Side-chain swaps in a nanobody designed against Hepn

The target is the bacterial protein Hepn, possibly a single domain of it, with the sequence: MGTAKQTEEWFKQAEYDLGTAEAMFRSRRYIYTVFMCHLCLEKALKGLLSKRGHVPMKSHDLVFLLDRIGADIPEQHAEFLEMLNEVSVPTRYPDELDQMVAQYPRKRAAEILELCREVYTWLKNCL

The starting binder is a nanobody (VHH), numbered sequentially along its chain: EVQLVESGGGLVQPGGSLRLSCTASGMIINIYFMGWYRQAPGNQRELAATIFSDGGTDYADSVKGRFTISRDKNTVYLQMNSLKPEDTAVYYCHLFAPTEEEGIAFYWGQGTQVTVSS

Here is the predicted structure of the unmutated complex.
């Protein structure tokens, strides 16, 4: 698969993830809204890396991926990616997940979803 | 590696029923949610039904009351009753879970065709 086709596939899947984040928000599943936002932006960043000829990395670290791109991203978007990277740490343990659920009330999840849309749009426009 | 295998699709007349199943295999420690997307020809995939780790469920308005999602361990089922031609789509099983690398992953099955036609 060529670089242009791989970039297109990354962004197509990022769009699916954003749609899932919105569905989770409507279902009042706020922790999953946040996790899907992380995954959406991770894939968008990987798409941009692919466009610049980089081999897709197995990193889930949004800040690392952003640094590898080297784009002049607005400071507020970079700050959001850093925050999301820090707070959206998945867990394999159900009791830890329950504790994380309490940290994401509707208002916090709504703010994250809106910022996710803004950053996603910006990243997509860099194509 | 996580793999999802769907079955149960087919051709059915309007008003009929089908039961889809999907079994997840591989190293799966904590499943956040499982469910079914569907994609009609020319459309984007849409989330039809979800079952969460706490047992809660959610349905798209278009299938609510007709579809029932359930889960037994690593197998998720979709009971589809009162099927309509607009339910014709490829149904994709999905699973959302943490990975071993402290990431998250959204896994998809290969899809199973459901056709509702006279």
């Amino acid at each position: 698969m060529g670089t242009a086709k791989q970039t297109e596939e990354w962004f197509k899947q990022a769009e699916y993830d954003l749609g899932t984040a919105e569905a989770m928000f409507r279902s009042r599943r706020y922790i999953y809204t946040v996790f899907m936002c992380h995954l959406c932006l991770e894939k968008a960043l990987k798409g941009l890396l692919s466009k610049r000829g980089h081999v897709p990395m197995k990193s889930h670290d949004l800040v690392f991926l952003l640094d590898r791109i080297g784009a002049d991203i607005p400071e507020q978007h970079a700050e959001f990616l850093e925050m999301l990277n820090e707070v959206s740490v998945p867990t394999r343990y159900p009791d830890e997940l329950d504790q994380m659920v309490a940290q994401y009330p509707r208002k916090r999840a709504a703010e994250i979803l809106e910022l996710c849309r803004e950053v996603y749009t910006w990243l997509k426009n860099c194509l | 590696e996580v793999q999802l295998v769907e079955s149960g699709g087919g051709l059915v007349q309007p008003g009929g029923s089908l039961r889809l199943s999907c079994t997840a295999s591989g190293m799966i420690i904590n499943i956040y949610f499982m469910g079914w997307y569907r994609q009609a020809p020319g459309n984007q995939r849409e989330l039809a039904a979800t079952i969460f780790s706490d047992g809660g469920t959610d349905y798209a308005d278009s299938v609510k009351g007709r579809f029932t999602i359930s889960r037994d361990k690593n197998t998720v089922y979709l009971q589809m009753n009162s099927l309509k031609p607009e339910d014709t789509a490829v149904y994709y099983c999905h699973l959302f879970a943490p990975t071993e690398e402290e990431g998250i992953a959204f896994y998809w099955g290969q899809g199973t065709q459901v056709t509702v036609s006279s």

All structures and effects on binding described here come from computational prediction, not from laboratory measurement.

The G103A variant is predicted to bind about as strongly as the starting sequence. In the binder's CDR3, G103 only grazes target H60 and P90, and the added methyl group makes similarly marginal contact with P90 and R92. Binder F106 also slips away from target T20. Alanine appears to be tolerated without finding anything substantial to pack against, and the starting design remains the parent sequence.

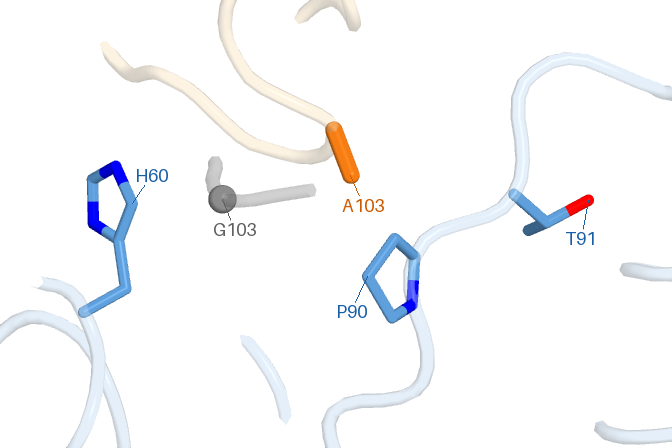
G103A is shown with target H60, P90 and T91, with the old residue in gray, the new one in orange and target residues in blue. These views use one predicted model apiece and draw its polar contacts as dashes; the text follows the consensus of the predictions, so the two can differ.

Once F33L is made, the binder is predicted to grip the target far more loosely than the parent sequence does. Binder F33, in CDR1, rests against target M24 and Y32, whereas with leucine the complex cannot be modelled reliably. Both side chains are hydrophobic, so the result suggests that this site needs the size or flat face of an aromatic ring. F33 is retained.

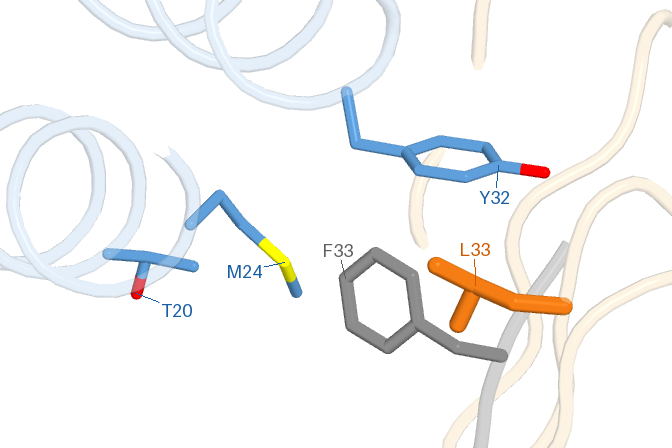
F33L is shown with target T20, M24 and Y32.

The expected effect of Y32F is that binding gets neither stronger nor weaker. Binder Y32, in CDR1, packs against target Y32, F35 and L97 and forms a hydrogen bond to the backbone of target T91. Phenylalanine gives up that bond but preserves the packing. The ring therefore seems to matter more than the hydroxyl, perhaps because the bond only repays the cost of removing a polar group from water. The parent sequence keeps its tyrosine.

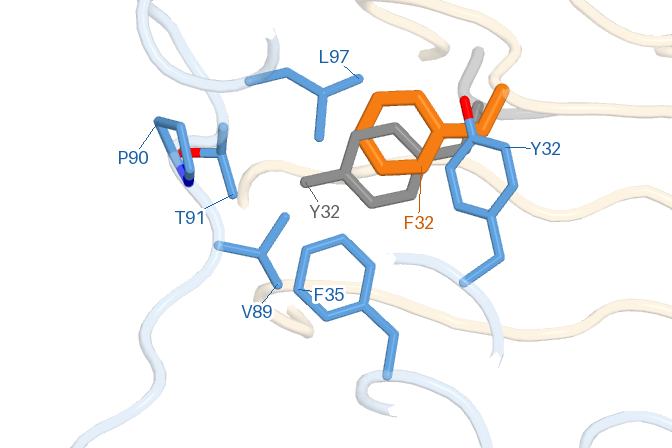
Y32F is shown with target Y32, F35, V89, P90, T91 and L97.

For N30L, the prediction is that binding improves. This CDR1 position lies against target R92 both before and after the swap, so the gain does not come from a new partner. Arginine has a nonpolar stem beneath its charged tip, and leucine may cover that stem better than the polar amide of asparagine does. The N30L variant becomes the parent sequence.

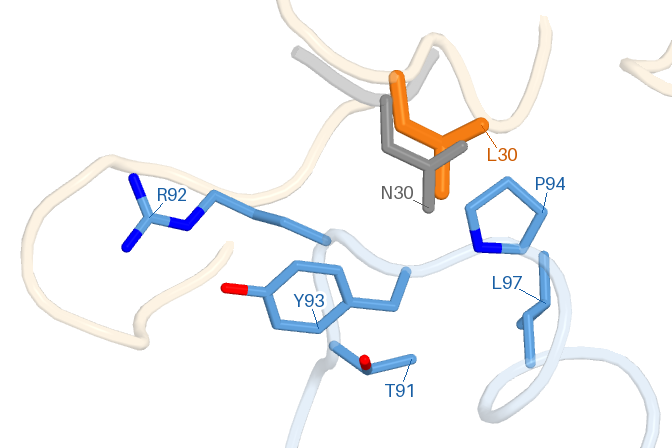
N30L is shown with target T91, R92, Y93, P94 and L97.

The F52L variant is predicted to bind much less strongly than the parent sequence. In CDR2, binder F52 spans target M24, R29 and Y32. Leucine still reaches R29 and Y32 but loses M24, and binder P98 in CDR3 comes away from target R92. A broad ring plausibly bridges this patch in a way that a shorter, branched side chain cannot. The swap is discarded.

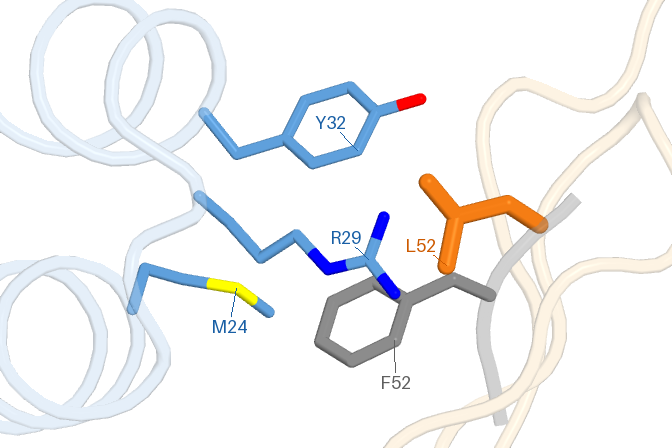
F52L is shown with target M24, R29 and Y32.

With L30I in place, the binder is expected to hold the target more loosely. Isoleucine packs against target P94 instead of R92, and the surrounding contacts rearrange. Binder Y32 leaves target F35, meets V89 and moves its hydrogen bond from the backbone of T91 to that of P90. Binder F96 also picks up V89, while binder P98 loses R92. Because leucine and isoleucine are isomers, shape is the likely cause, with branching next to the backbone perhaps displacing CDR1. L30 stays.

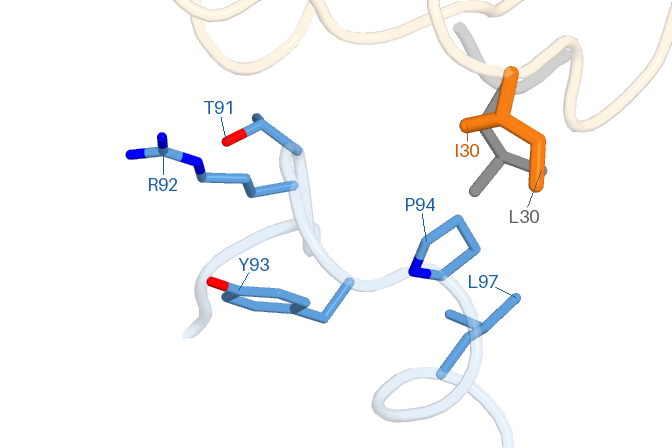
L30I is shown with target T91, R92, Y93, P94 and L97.

The predicted effect of combining L30M, D54E, E100P and F106Y is weaker binding. Binder M30 touches target P94 as well as R92, and E54 in CDR2 preserves the salt bridge to target R29. In CDR3, the backbone hydrogen bond from E100 to target R92 disappears with proline, which has no amide hydrogen and restricts the loop's shape. Y106 keeps target M36 but not T20. Elsewhere, binder F96 gains contact with target Y32, and the backbone of binder E102 bonds to target H60. The lost bond to R92 is a plausible cause, but no swap can be singled out, and the set is dropped.

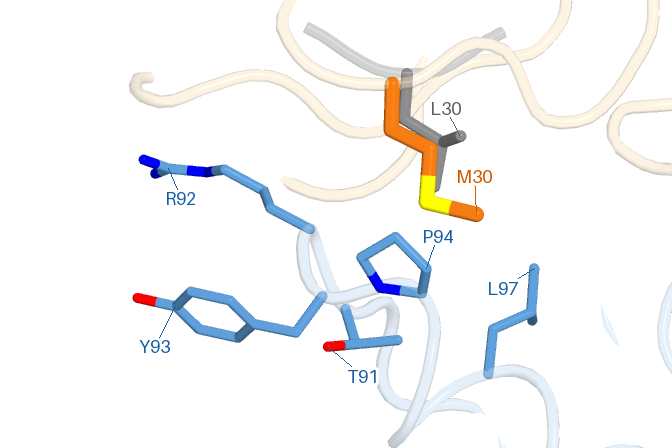
L30M, one swap in this variant, is shown with target T91, R92, Y93, P94 and L97.

In the case of G103P, predicted binding worsens sharply. Proline packs against target H60, which glycine only brushes, and other contacts appear: binder E102 forms a hydrogen bond to H60, I104 meets target H38, and F106 meets target L39. However, binder I104 loses target F35, and binder L30 loses target R92. Since alanine is tolerated here, the problem is probably proline's rigid backbone, which may reshape CDR3 and trade well-fitted contacts for poorer ones. G103 is kept.

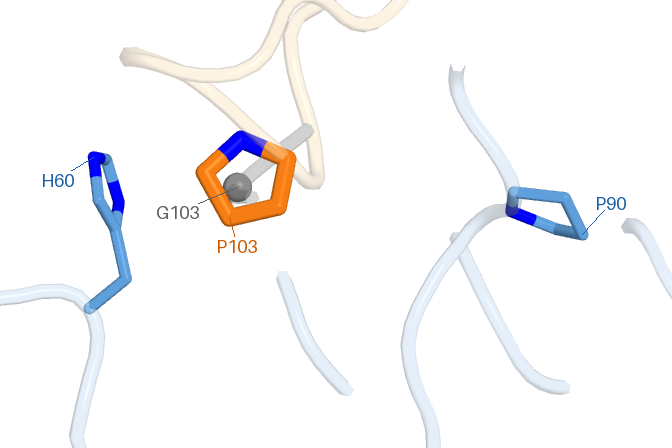
G103P is shown with target H60 and P90.

The F106L variant is expected to bind less strongly. Binder F106, in CDR3, covers target T20 and M36, whereas leucine reaches only M36. Nearby, binder W108 loses contact with target Y16. The T20 contact also lapses in G103A without a predicted penalty, so the smaller, nonaromatic side chain may simply fill this site less well overall. The parent sequence is unchanged.

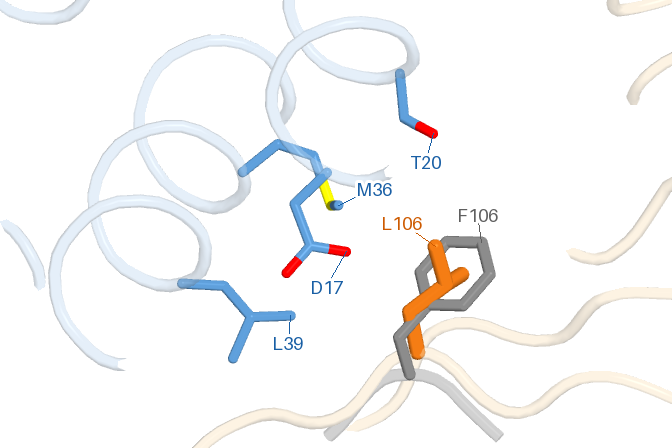
F106L is shown with target D17, T20, M36 and L39.

Once F96L is made, the binder is predicted to grip the target more tightly than the parent sequence does. Binder F96, near the start of CDR3, packs against target F35 and M36, and leucine retains only M36. The contacts do not explain the gain, although a smaller residue may ease crowding and let its neighbours settle. F96L joins N30L in the parent sequence.

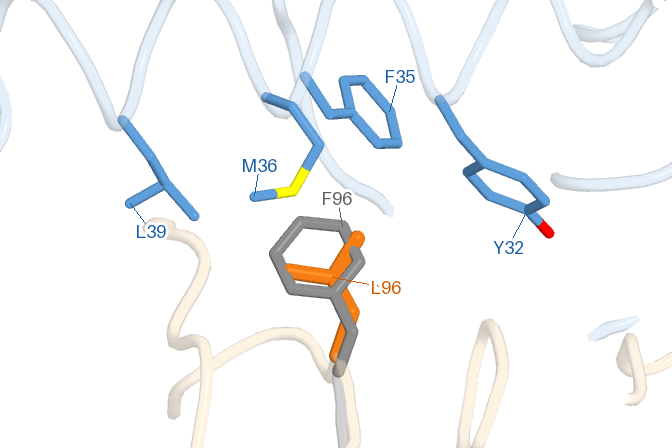
F96L is shown with target Y32, F35, M36 and L39.

The computed effect of I29D is little change in binding. In the current parent sequence, I29 of CDR1 makes only slight contact with target R92, while aspartate forms a salt bridge to it. The charges are complementary, but such a pair competes with water and may yield little net benefit. The parent sequence keeps its isoleucine.

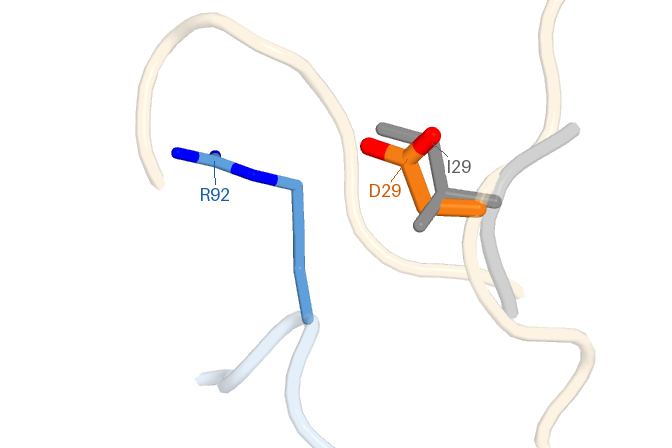
I29D is shown with target R92.

When F52M, P98I, G103M and A105G are made together, modelled binding deteriorates greatly. No dependable pose emerges, so the new contacts are unknown. In the parent sequence, F52 covers target M24, R29 and Y32, and P98 lies against target T91 and R92, while G103 is peripheral and A105 has no consistent partner. Removing the ring at 52 recalls F52L, and replacing P98 may loosen CDR3, but these contributions cannot be separated. The whole set is discarded.

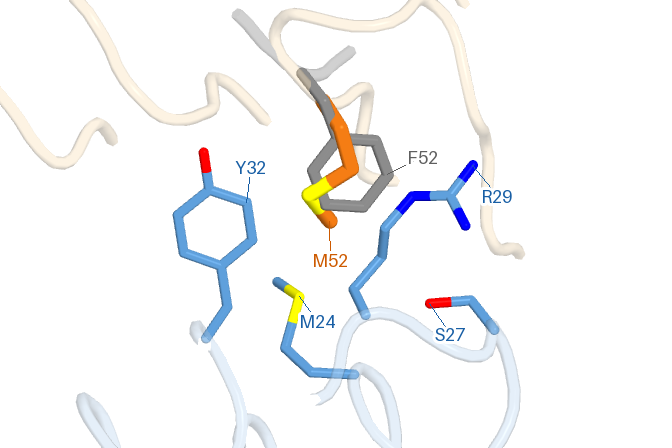
F52M, one swap in this variant, is shown with target M24, S27, R29 and Y32.

The variant carrying I29D, F52Y, A105G and F106Y is predicted to bind more strongly. Binder D29 again forms a salt bridge to target R92, and Y52 preserves the ring's packing on target M24, R29 and Y32. Y106 keeps target T20 and M36 and adds a hydrogen bond to T20, while G105, like alanine, makes no lasting contact. Binder D58 loses its hydrogen bond to target S27, and binder W108 leaves target Y16. Adding polar groups while preserving aromatic packing may account for the gain. Still, I29D alone is about neutral, and F106Y and A105G each also occur in a variant predicted to be weaker, so the credit belongs to the combination. All four swaps enter the parent sequence.

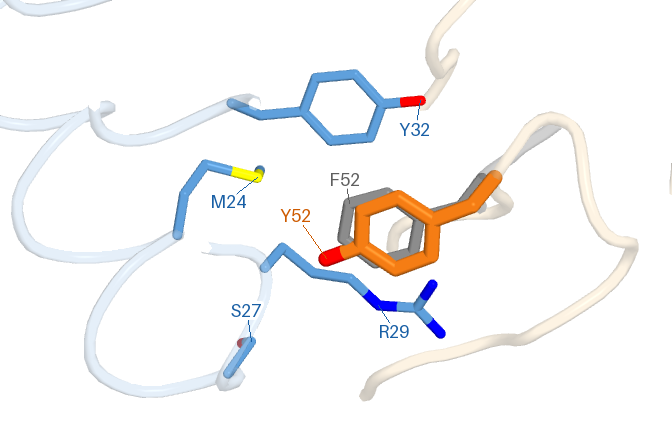
F52Y, one swap in this variant, is shown with target M24, S27, R29 and Y32.

After Y32K, T50S, D58S and I104Q, the binder is expected to hold the target far more loosely, and no reliable complex is obtained. In the parent sequence, binder Y32 sits against target Y32, F35 and L97, and binder I104 against target F35, L39 and P90. Lysine and glutamine would bring charged or polar groups to these largely hydrophobic surfaces. In CDR2, D58S removes what is now a salt bridge to target R29, while T50 has only a glancing contact with target M24. Disrupted hydrophobic packing is a reasonable explanation, though no swap is isolated, and none is kept.

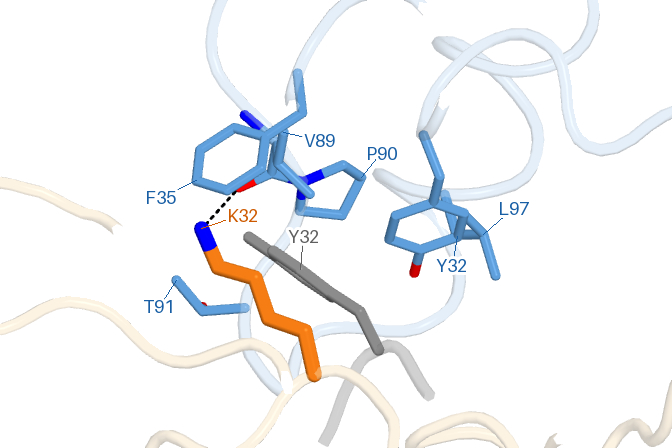
Y32K, one swap in this variant, is shown with target Y32, F35, V89, P90, T91 and L97.

The predicted effect of P98A, T99A, E102M and I104V, all in CDR3, is much weaker binding. Again the binder cannot be placed with confidence. In the parent sequence, P98 packs against target T91 and R92, the backbone of T99 bonds to R92, E102 skims target H60 and P90, and I104 contacts target F35, L39 and P90. Trimming these side chains and removing proline's constraint may together leave the loop both underpacked and too flexible. The parent sequence stands.

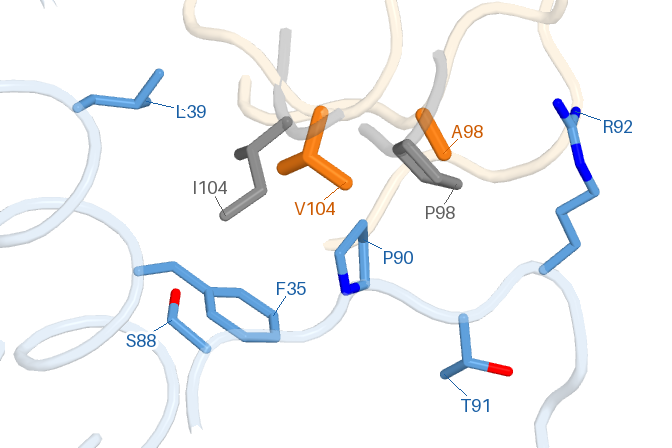
I104V and P98A are shown with target F35, L39, S88, P90, T91 and R92, with the variant laid onto the pose of the earlier design.

The best design overall carries I29D, N30L, F52Y, F96L, A105G and F106Y. It has a confidently modelled interface and is predicted to bind far better than the starting nanobody. Its sequence is: EVQLVESGGGLVQPGGSLRLSCTASGMIDLIYFMGWYRQAPGNQRELAATIYSDGGTDYADSVKGRFTISRDKNTVYLQMNSLKPEDTAVYYCHLLAPTEEEGIGYYWGQGTQVTVSS

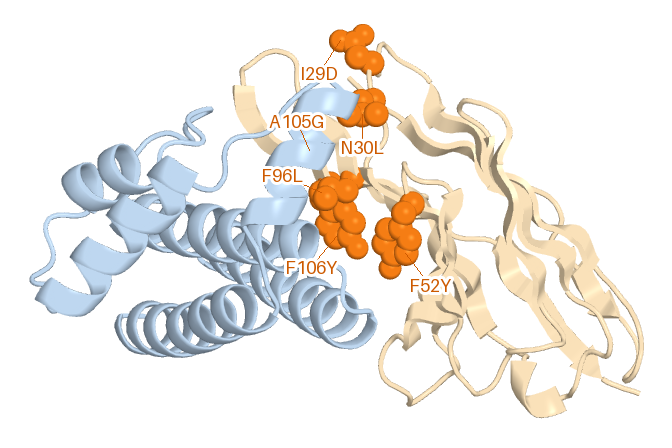
The final complex is shown with the target in pale blue, the binder in pale orange and side chains that differ from the start as orange spheres.

The predictions favor a binder that covers the target's hydrophobic helical surface with well-matched side chains. Aromatic rings suit binder positions 33 and 52, over target M24 and Y32, and position 106, over T20 and M36. Tyrosine or phenylalanine serves at binder position 32, facing target Y32, F35 and L97. Leucine is preferred to phenylalanine at 96, and I104, against target F35, L39 and P90, is worth preserving, although it changes only alongside other swaps. The framework contributes through binder Y37, R45 and L47, which meet target T20, Y16 and A23, respectively.

Two target arginines supply much of the remaining modelled interface. R29 pairs with binder D54 and D58. R92 is held by packing from L30 and P98, backbone hydrogen bonds from T99 and E100, and a salt bridge from D29 that adds little on its own. The predictions disfavor leucine at binder positions 33, 52 and 106, isoleucine at 30 and proline at 103. With less certainty, they also argue against replacing P98, placing proline at 100, or putting charged or strongly polar side chains at 32 and 104.